# Shaping a minibinder against a HicB-like antitoxin

The target is a HicB-like antitoxin of toxin-antitoxin system domain-containing protein.

Target sequence: MPVKYELIIYWSESDQAFIVEVPELPGCMADGQTYVEAVTNAEIIIREWIETAQELGRDIPTPKGRLIYA

Starting binder: DDELLRRMIRRAVERMEEFGVPNVEEAERRLEEVVSIAEEARSGNKEEALRRAEEILREAKSSYKLPAQFYFYFDFILEAVKQRLAQ

The two are predicted to dock like this:
């Protein structure tokens, strides 16, 4: 199933890696040495986050499309 | 239940191994210690058990230099312990 959550991707100088954050899923993030690698890892981690949350009986946040910031 | 906790730990360990995380064996041992604490607390002091489990999980995240992308496993395991002890 395709991932539909907003991803925030940036290069971290301290980690020497691209970071993918998933603001709609608290604590969900991934990294990689290329843009593509980081996103590929994020898809895996998002699936794991959701499956683990479901085992706990938590509701899974509905993807809201583009998030709006002040 | 204990079966949920053990499943969550197995899942976390398998994923960390697939990503090549160092020191997975130590992380697994600390997670299993948390299960033992939860099992003992069924007939004991649940507040103390939760405090001990919380400390172990916090230390595991910082002491093993785990990549942050795996921290949510520990947070969810702690939540599972809290649910178990609240029953």
């Amino acid at each position: 199933m395709p991932v539909k959550y907003e991803l925030i991707i940036y290069w971290s100088e301290s980690d020497q890696a691209f970071i993918v954050e998933v603001p709609e899923l608290p604590g969900c993030m991934a990294d990689g040495q290329t843009y593509v690698e980081a996103v590929t890892n994020a898809e895996i981690i998002i699936r794991e986050w959701i499956e683990t949350a479901q085992e706990l009986g938590r509701d899974i946040p509905t993807p809201k499309g583009r998030l709006i910031y002040a | 239940d204990d079966e949920l906790l053990r499943r969550m730990i197995r899942r976390a360990v398998e994923r960390m191994e697939e990503f090549g995380v160092p020191n997975v064996e130590e992380a697994e041992r600390r997670l299993e210690e948390v299960v033992s604490i939860a099992e003992e607390a069924r007939s004991g002091n649940k507040e103390e058990a939760l405090r001990r489990a919380e400390e172990i999980l916090r230390e595991a995240k910082s002491s093993y230099k785990l990549p942050a992308q795996f921290y949510f496993y520990f947070d969810f395991i702690l939540e599972a312990v809290k649910q178990r002890l609240a029953q």

Every structure and every effect on binding here is computed rather than measured.

## Helix 4 and the surface beneath it

Does R15Y+F76L leave the binder's predicted affinity intact? No, it drops sharply, and the starting design remains the parent, the best design so far. On binder helix 4, F76 lies against the target's W49, T52, A53, L56 and R58, while R15 on helix 1 forms a salt bridge with target E48. Losing both a broad ring and a charge pair could explain the drop, but the variant cannot be placed reliably on the target.

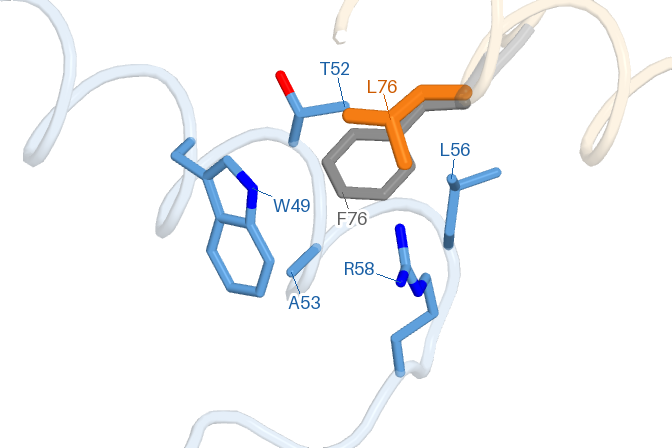
F76L beside target W49, T52, A53, L56 and R58, with the old side chain in gray, the new one in orange and target residues in blue. In every panel, a dashed line is a polar contact in that particular model; the discussion ignores those that don't recur across predictions.

True or false: Q69R+Y73R weakens predicted binding? False, it becomes much stronger, and this design is the new parent. Binder Q69 touched target M29 and A30 and hydrogen-bonded to the backbone of D31. R69 forms a salt bridge with that aspartate and lies along target A30, N41 and I45. One helical turn away, binder R73 replaces the tyrosine's hydrogen bond to target E48 with a salt bridge. Matching acidic groups with positive charges probably helps, though we cannot divide the credit.

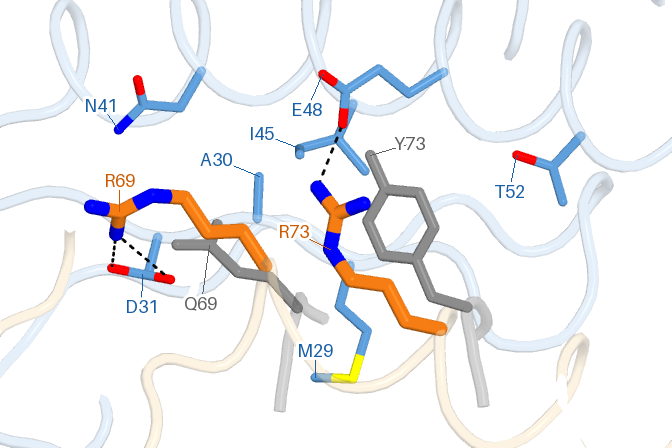
Q69R+Y73R among target residues including D31, N41, I45 and E48.

Had the parent carried R11K+R69Q, would we expect it to hold the target more firmly? No, less firmly. On helix 1, K11 loses the arginine's salt bridge to target E55. Binder Q69 keeps only its contact with target I45, and as a neutral residue it has no charge to offer target D31.

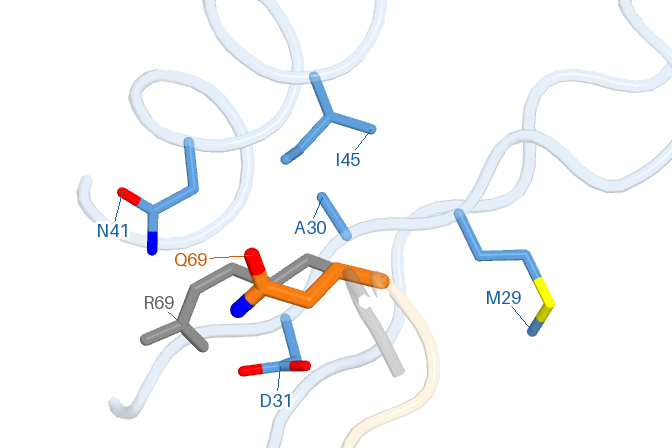
R69Q near target M29, A30, D31, N41 and I45.

## Around target L56

Does L4F+E79D reduce the modelled affinity? Yes, by a lot. Binder F4 touches target E55 and L56, as leucine did. Binder D79 keeps the salt bridge to target R58 but no longer rests against L56 and R58. Glutamate's extra carbon may supply useful packing, although the bulkier F4 could also be responsible.

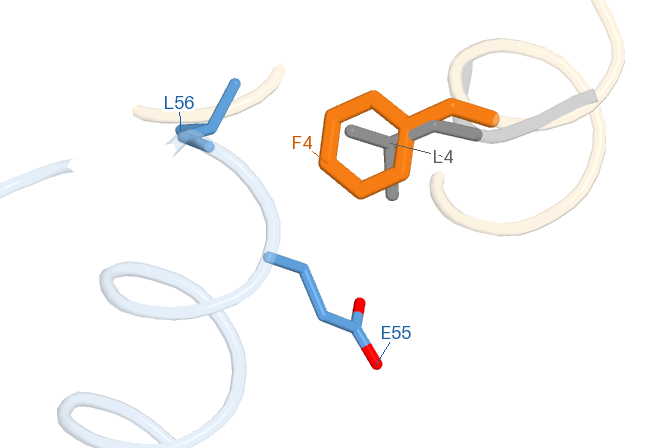
L4F beside target E55 and L56.

Does R73Y+Q83M compromise predicted binding relative to the parent? Yes, severely. Binder Y73 only grazes target E48, where arginine made a salt bridge. At the end of helix 4, M83 cannot donate glutamine's hydrogen bond to the backbone of target L56. Binder R69 also loses its backbone hydrogen bond to target D31, and new salt bridges from binder R11 apparently fail to compensate.

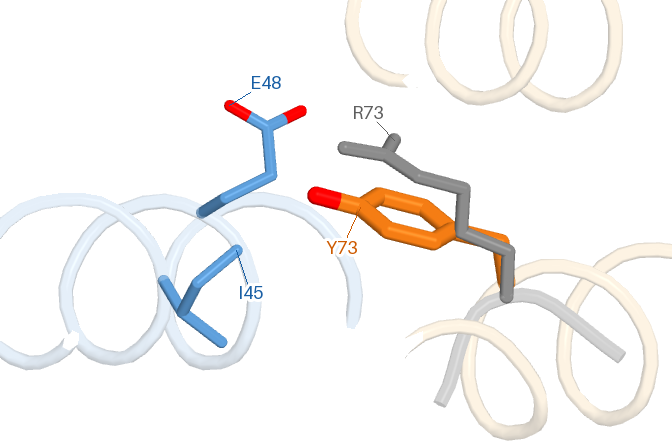
R73Y beside target I45 and E48.

Is D1S+M8I an upgrade for predicted binding? Yes, and both changes pass into the new parent. Binder M8 only brushed target T52 and L56, whereas the branched, less flexible I8 settles against both. Binder position 1 makes no lasting contact either way, so the packing is the likelier explanation, but this round does not isolate it.

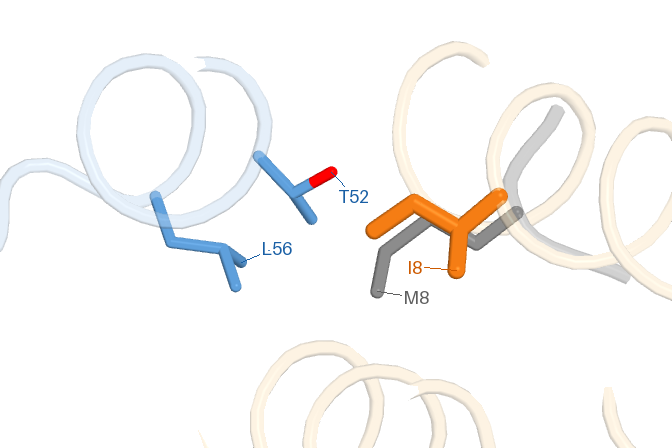
M8I beside target T52 and L56.

## Along the target helix, from I45 to L56

Does predicted affinity survive L4Y+F72Y intact? No, it falls steeply. In the parent, L4 touches target E55 and L56, and F72 sits against target I45, E48 and W49. A hydroxyl may be costly to bury beside isoleucine and tryptophan, but without a dependable model of this complex, that remains a guess.

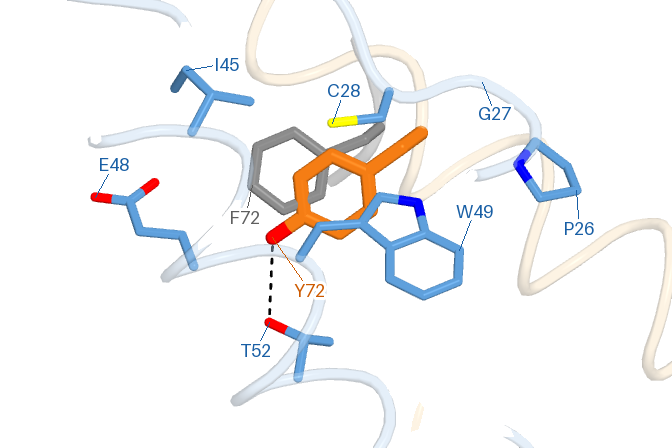
F72Y among target residues including G27, I45, E48 and W49.

True or false: L4I+F72W makes for a weaker binder in the predictions? True, it is weaker. Binder I4 loses touch with target L56. The larger W72 keeps the phenylalanine's partners and reaches target G27, but binder A68 and R69 lose their backbone hydrogen bonds to target D31. Perhaps making room for the ring shifts the start of helix 4.

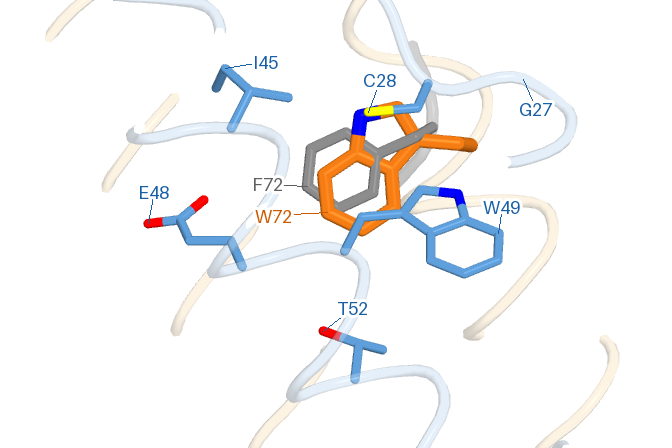
F72W among target residues including G27, I45, E48 and W49.

With R11H+Q83I, would the modelled binder hold on more firmly? No, far less firmly. Binder H11, shorter than arginine and mostly uncharged, gives up the salt bridge to target E55. Binder I83 hardly reaches target L56, and its side chain cannot hydrogen-bond to that backbone. Either loss could contribute.

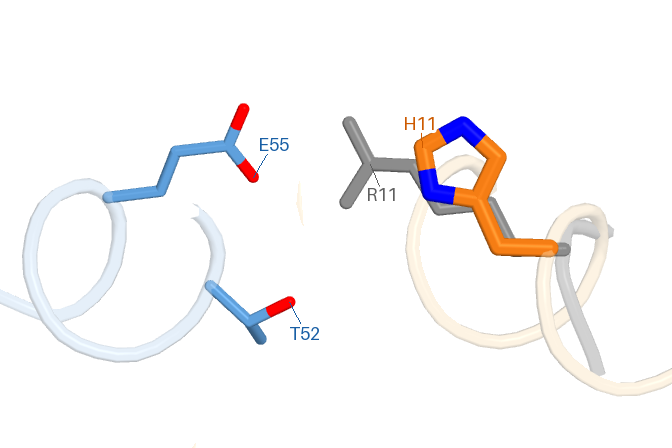
R11H near target T52 and E55.

Does R69I+F76M lower the computed affinity? Yes, greatly. Binder I69 retains contact with target A30 and I45 but abandons D31 and N41. Binder M76 touches the same target residues as phenylalanine did. The lost polar bonds are the visible suspect, yet a flexible methionine may also cover that surface less well than a flat ring.

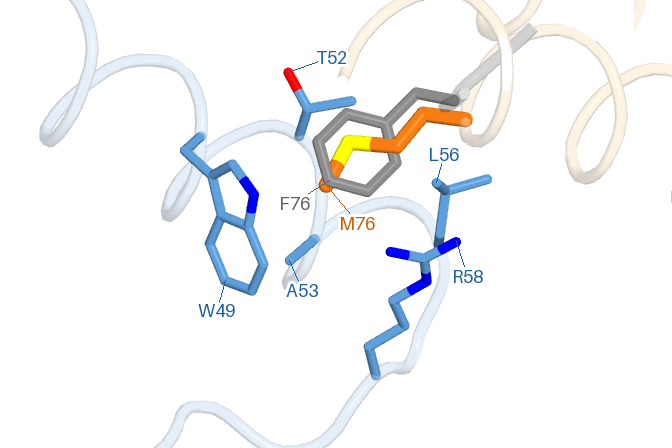
F76M beside target W49, T52, A53, L56 and R58.

## The binder's body and the patch at target D31

Does S36R+V81A compromise predicted binding? No, it improves it, and this design becomes the parent. Neither binder position 36, on helix 2, nor 81, on helix 4, touches the target steadily before or after. The contacts do not explain this gain.

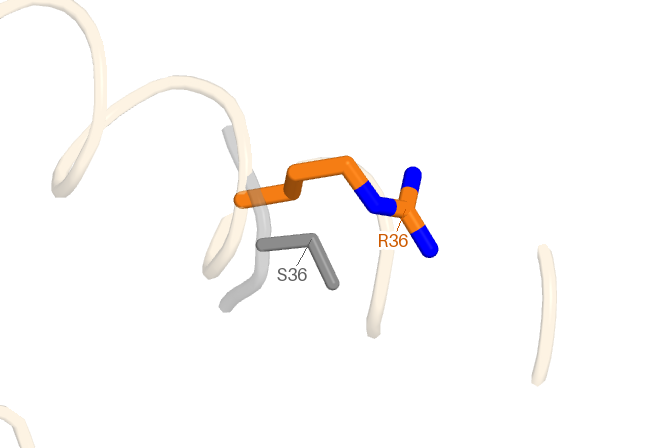
S36R on the binder, with no target residue close enough to be drawn.

Is R69G+R73K a step up from the parent in predicted binding? No, it is a long step down. Binder K73 preserves the salt bridge to target E48. Binder G69 makes a backbone hydrogen bond with target M29, but has no side chain to pair with D31 or cover I45. Glycine also tends to destabilize helices, which may add to the cost.

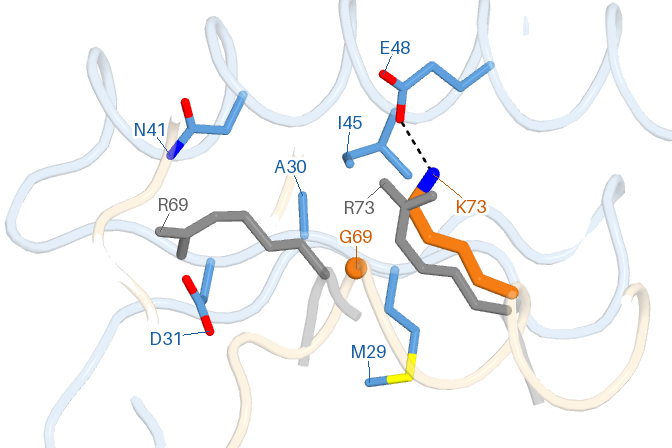
R69G+R73K near target M29, A30, D31, N41, I45 and E48.

Does L4S+R73Y preserve the expected affinity? No, it drops heavily. The binder's small, polar S4 scarcely meets target E55 and L56, and binder Y73 again forfeits the salt bridge to target E48. Backbone hydrogen bonds to target D31 disappear too. Both rounds that restore this tyrosine fare badly, suggesting that the charge matters, though each includes another change.

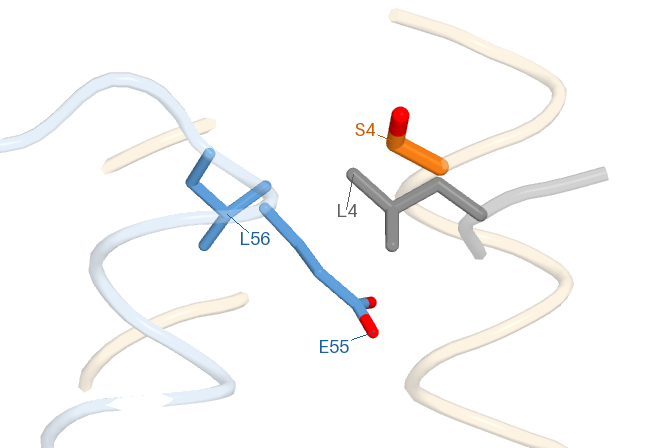
L4S near target E55 and L56.

True or false: R69H+Q83Y weakens modelled binding? True, and by a wide margin. Binder H69 hydrogen-bonds to target D31, but forms no salt bridge and no longer reaches N41 or I45. Binder Y83 finds no stable partner where glutamine held target L56. Helix 4 thus seems to lose purchase at both ends.

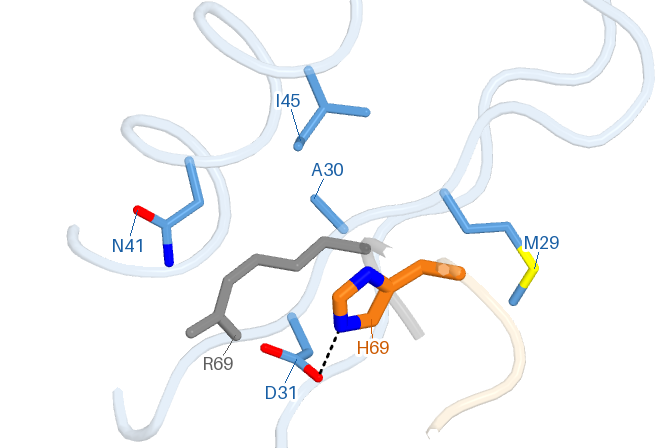
R69H near target M29, A30, D31, N41 and I45.

If the present parent took R11K+R69Q, would its predicted grip be firmer? No, it would be much looser. This time binder K11 finds target E51 in place of E55, and binder R15 pairs with target E48, yet binder Q69 again touches only target I45. Salt bridges elsewhere do not appear to substitute for those lost.

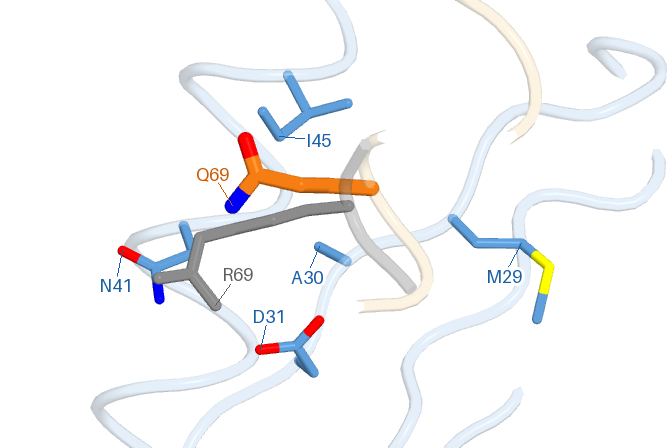
R69Q with target M29, A30, D31, N41 and I45 around it.

## The two ends of helix 4

Does A68F+E79W reduce predicted affinity? No, it stays about the same, and the parent is kept. Binder F68 spreads onto target D15, I19 and A30 but loses the backbone hydrogen bond to D31. Binder W79 covers target L56, G57 and R58 without glutamate's salt bridge, and helix 1 sheds some packing. The added aromatic surface may roughly repay those losses.

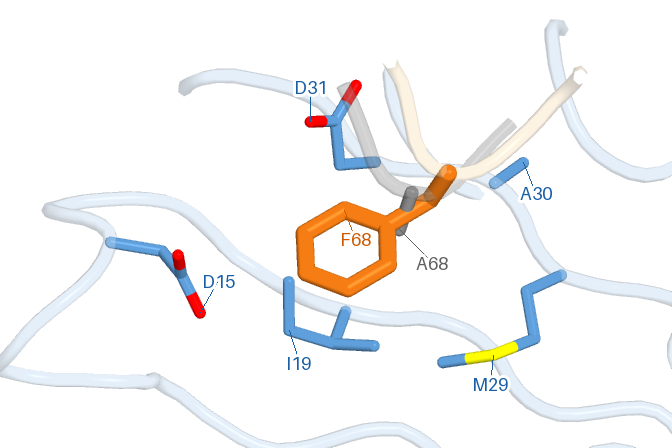
A68F beside target D15, I19, M29, A30 and D31.

Does F76W+E79P compromise computed binding? Yes, badly, and no trustworthy bound arrangement emerges. Tryptophan may be too large for the place binder F76 occupies between target W49 and L56. Proline removes the charge that paired with target R58 and probably disrupts helix 4, since it lacks a backbone amide hydrogen.

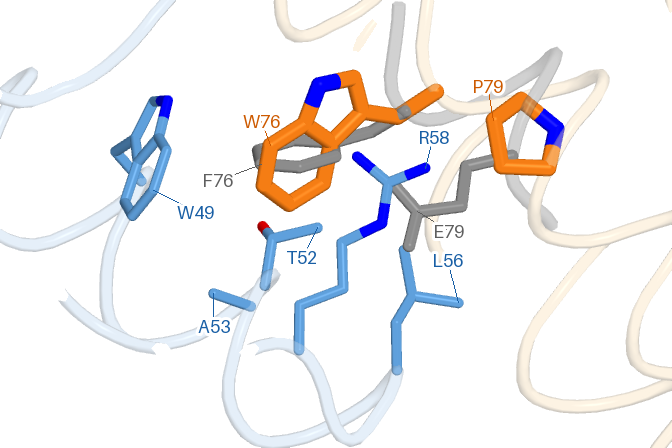
F76W+E79P near target W49, T52, A53, L56 and R58.

Is A68M+R69V an upgrade for predicted binding? No, it is a large downgrade. Binder M68 touches target I19 and M29, and binder V69 touches target A30 and I45, but both let go of D31. Hydrophobic contact here seems a poor exchange for the polar bonds to that aspartate.

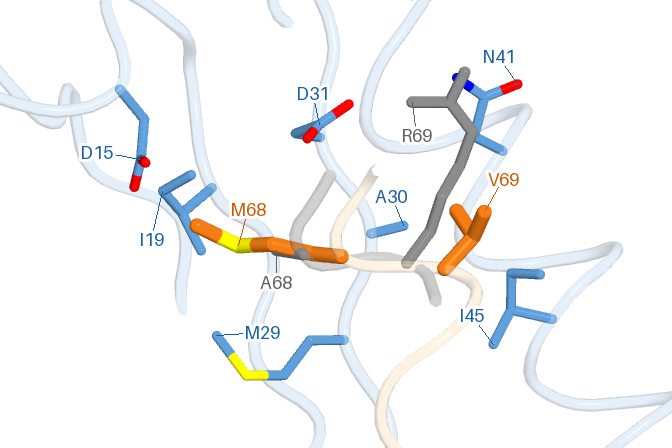
A68M+R69V among target residues including I19, M29, A30, D31 and I45.

## The interface as a whole

The best design carries D1S+M8I+S36R+Q69R+Y73R+V81A and is predicted to bind far better than the start, with a confidently modelled interface.

Its sequence: SDELLRRIIRRAVERMEEFGVPNVEEAERRLEEVVRIAEEARSGNKEEALRRAEEILREAKSSYKLPARFYFRFDFILEAAKQRLAQ

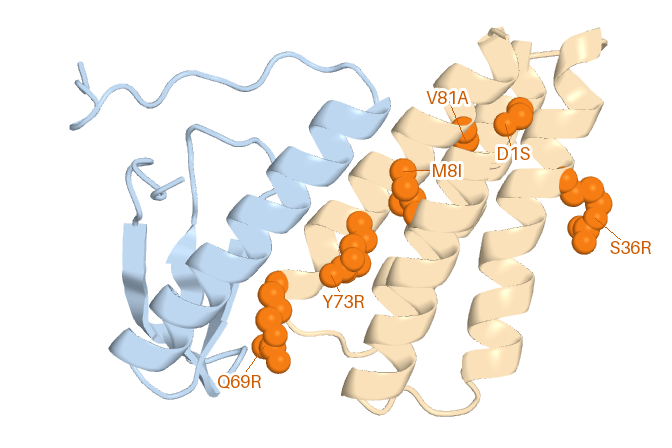
The final complex, with the target in pale blue, the binder in pale orange and side chains that differ from the start as orange spheres.

So what does this target want? Because the changes come in pairs, preferences at single positions are inferences. The predictions favor an interface carried by binder helix 4, with arginine at 69 to pair with target D31 while lying across N41 and I45, and a positive charge at binder 73 facing target E48. They favor phenylalanine at binder 72 and 76, against the surface around target W49.

Around target L56, they favor the binder's aliphatic L4 and I8, with Q83 bonding to the target backbone. Nearby, binder R11 pairs with target E55 and binder E79 with target R58, although aromatics at binder 68 and 79 are tolerated together. The predictions argue against shortening or neutralizing binder R69, replacing either phenylalanine, giving up the hydrogen bond from Q83, or putting glycine or proline into helix 4.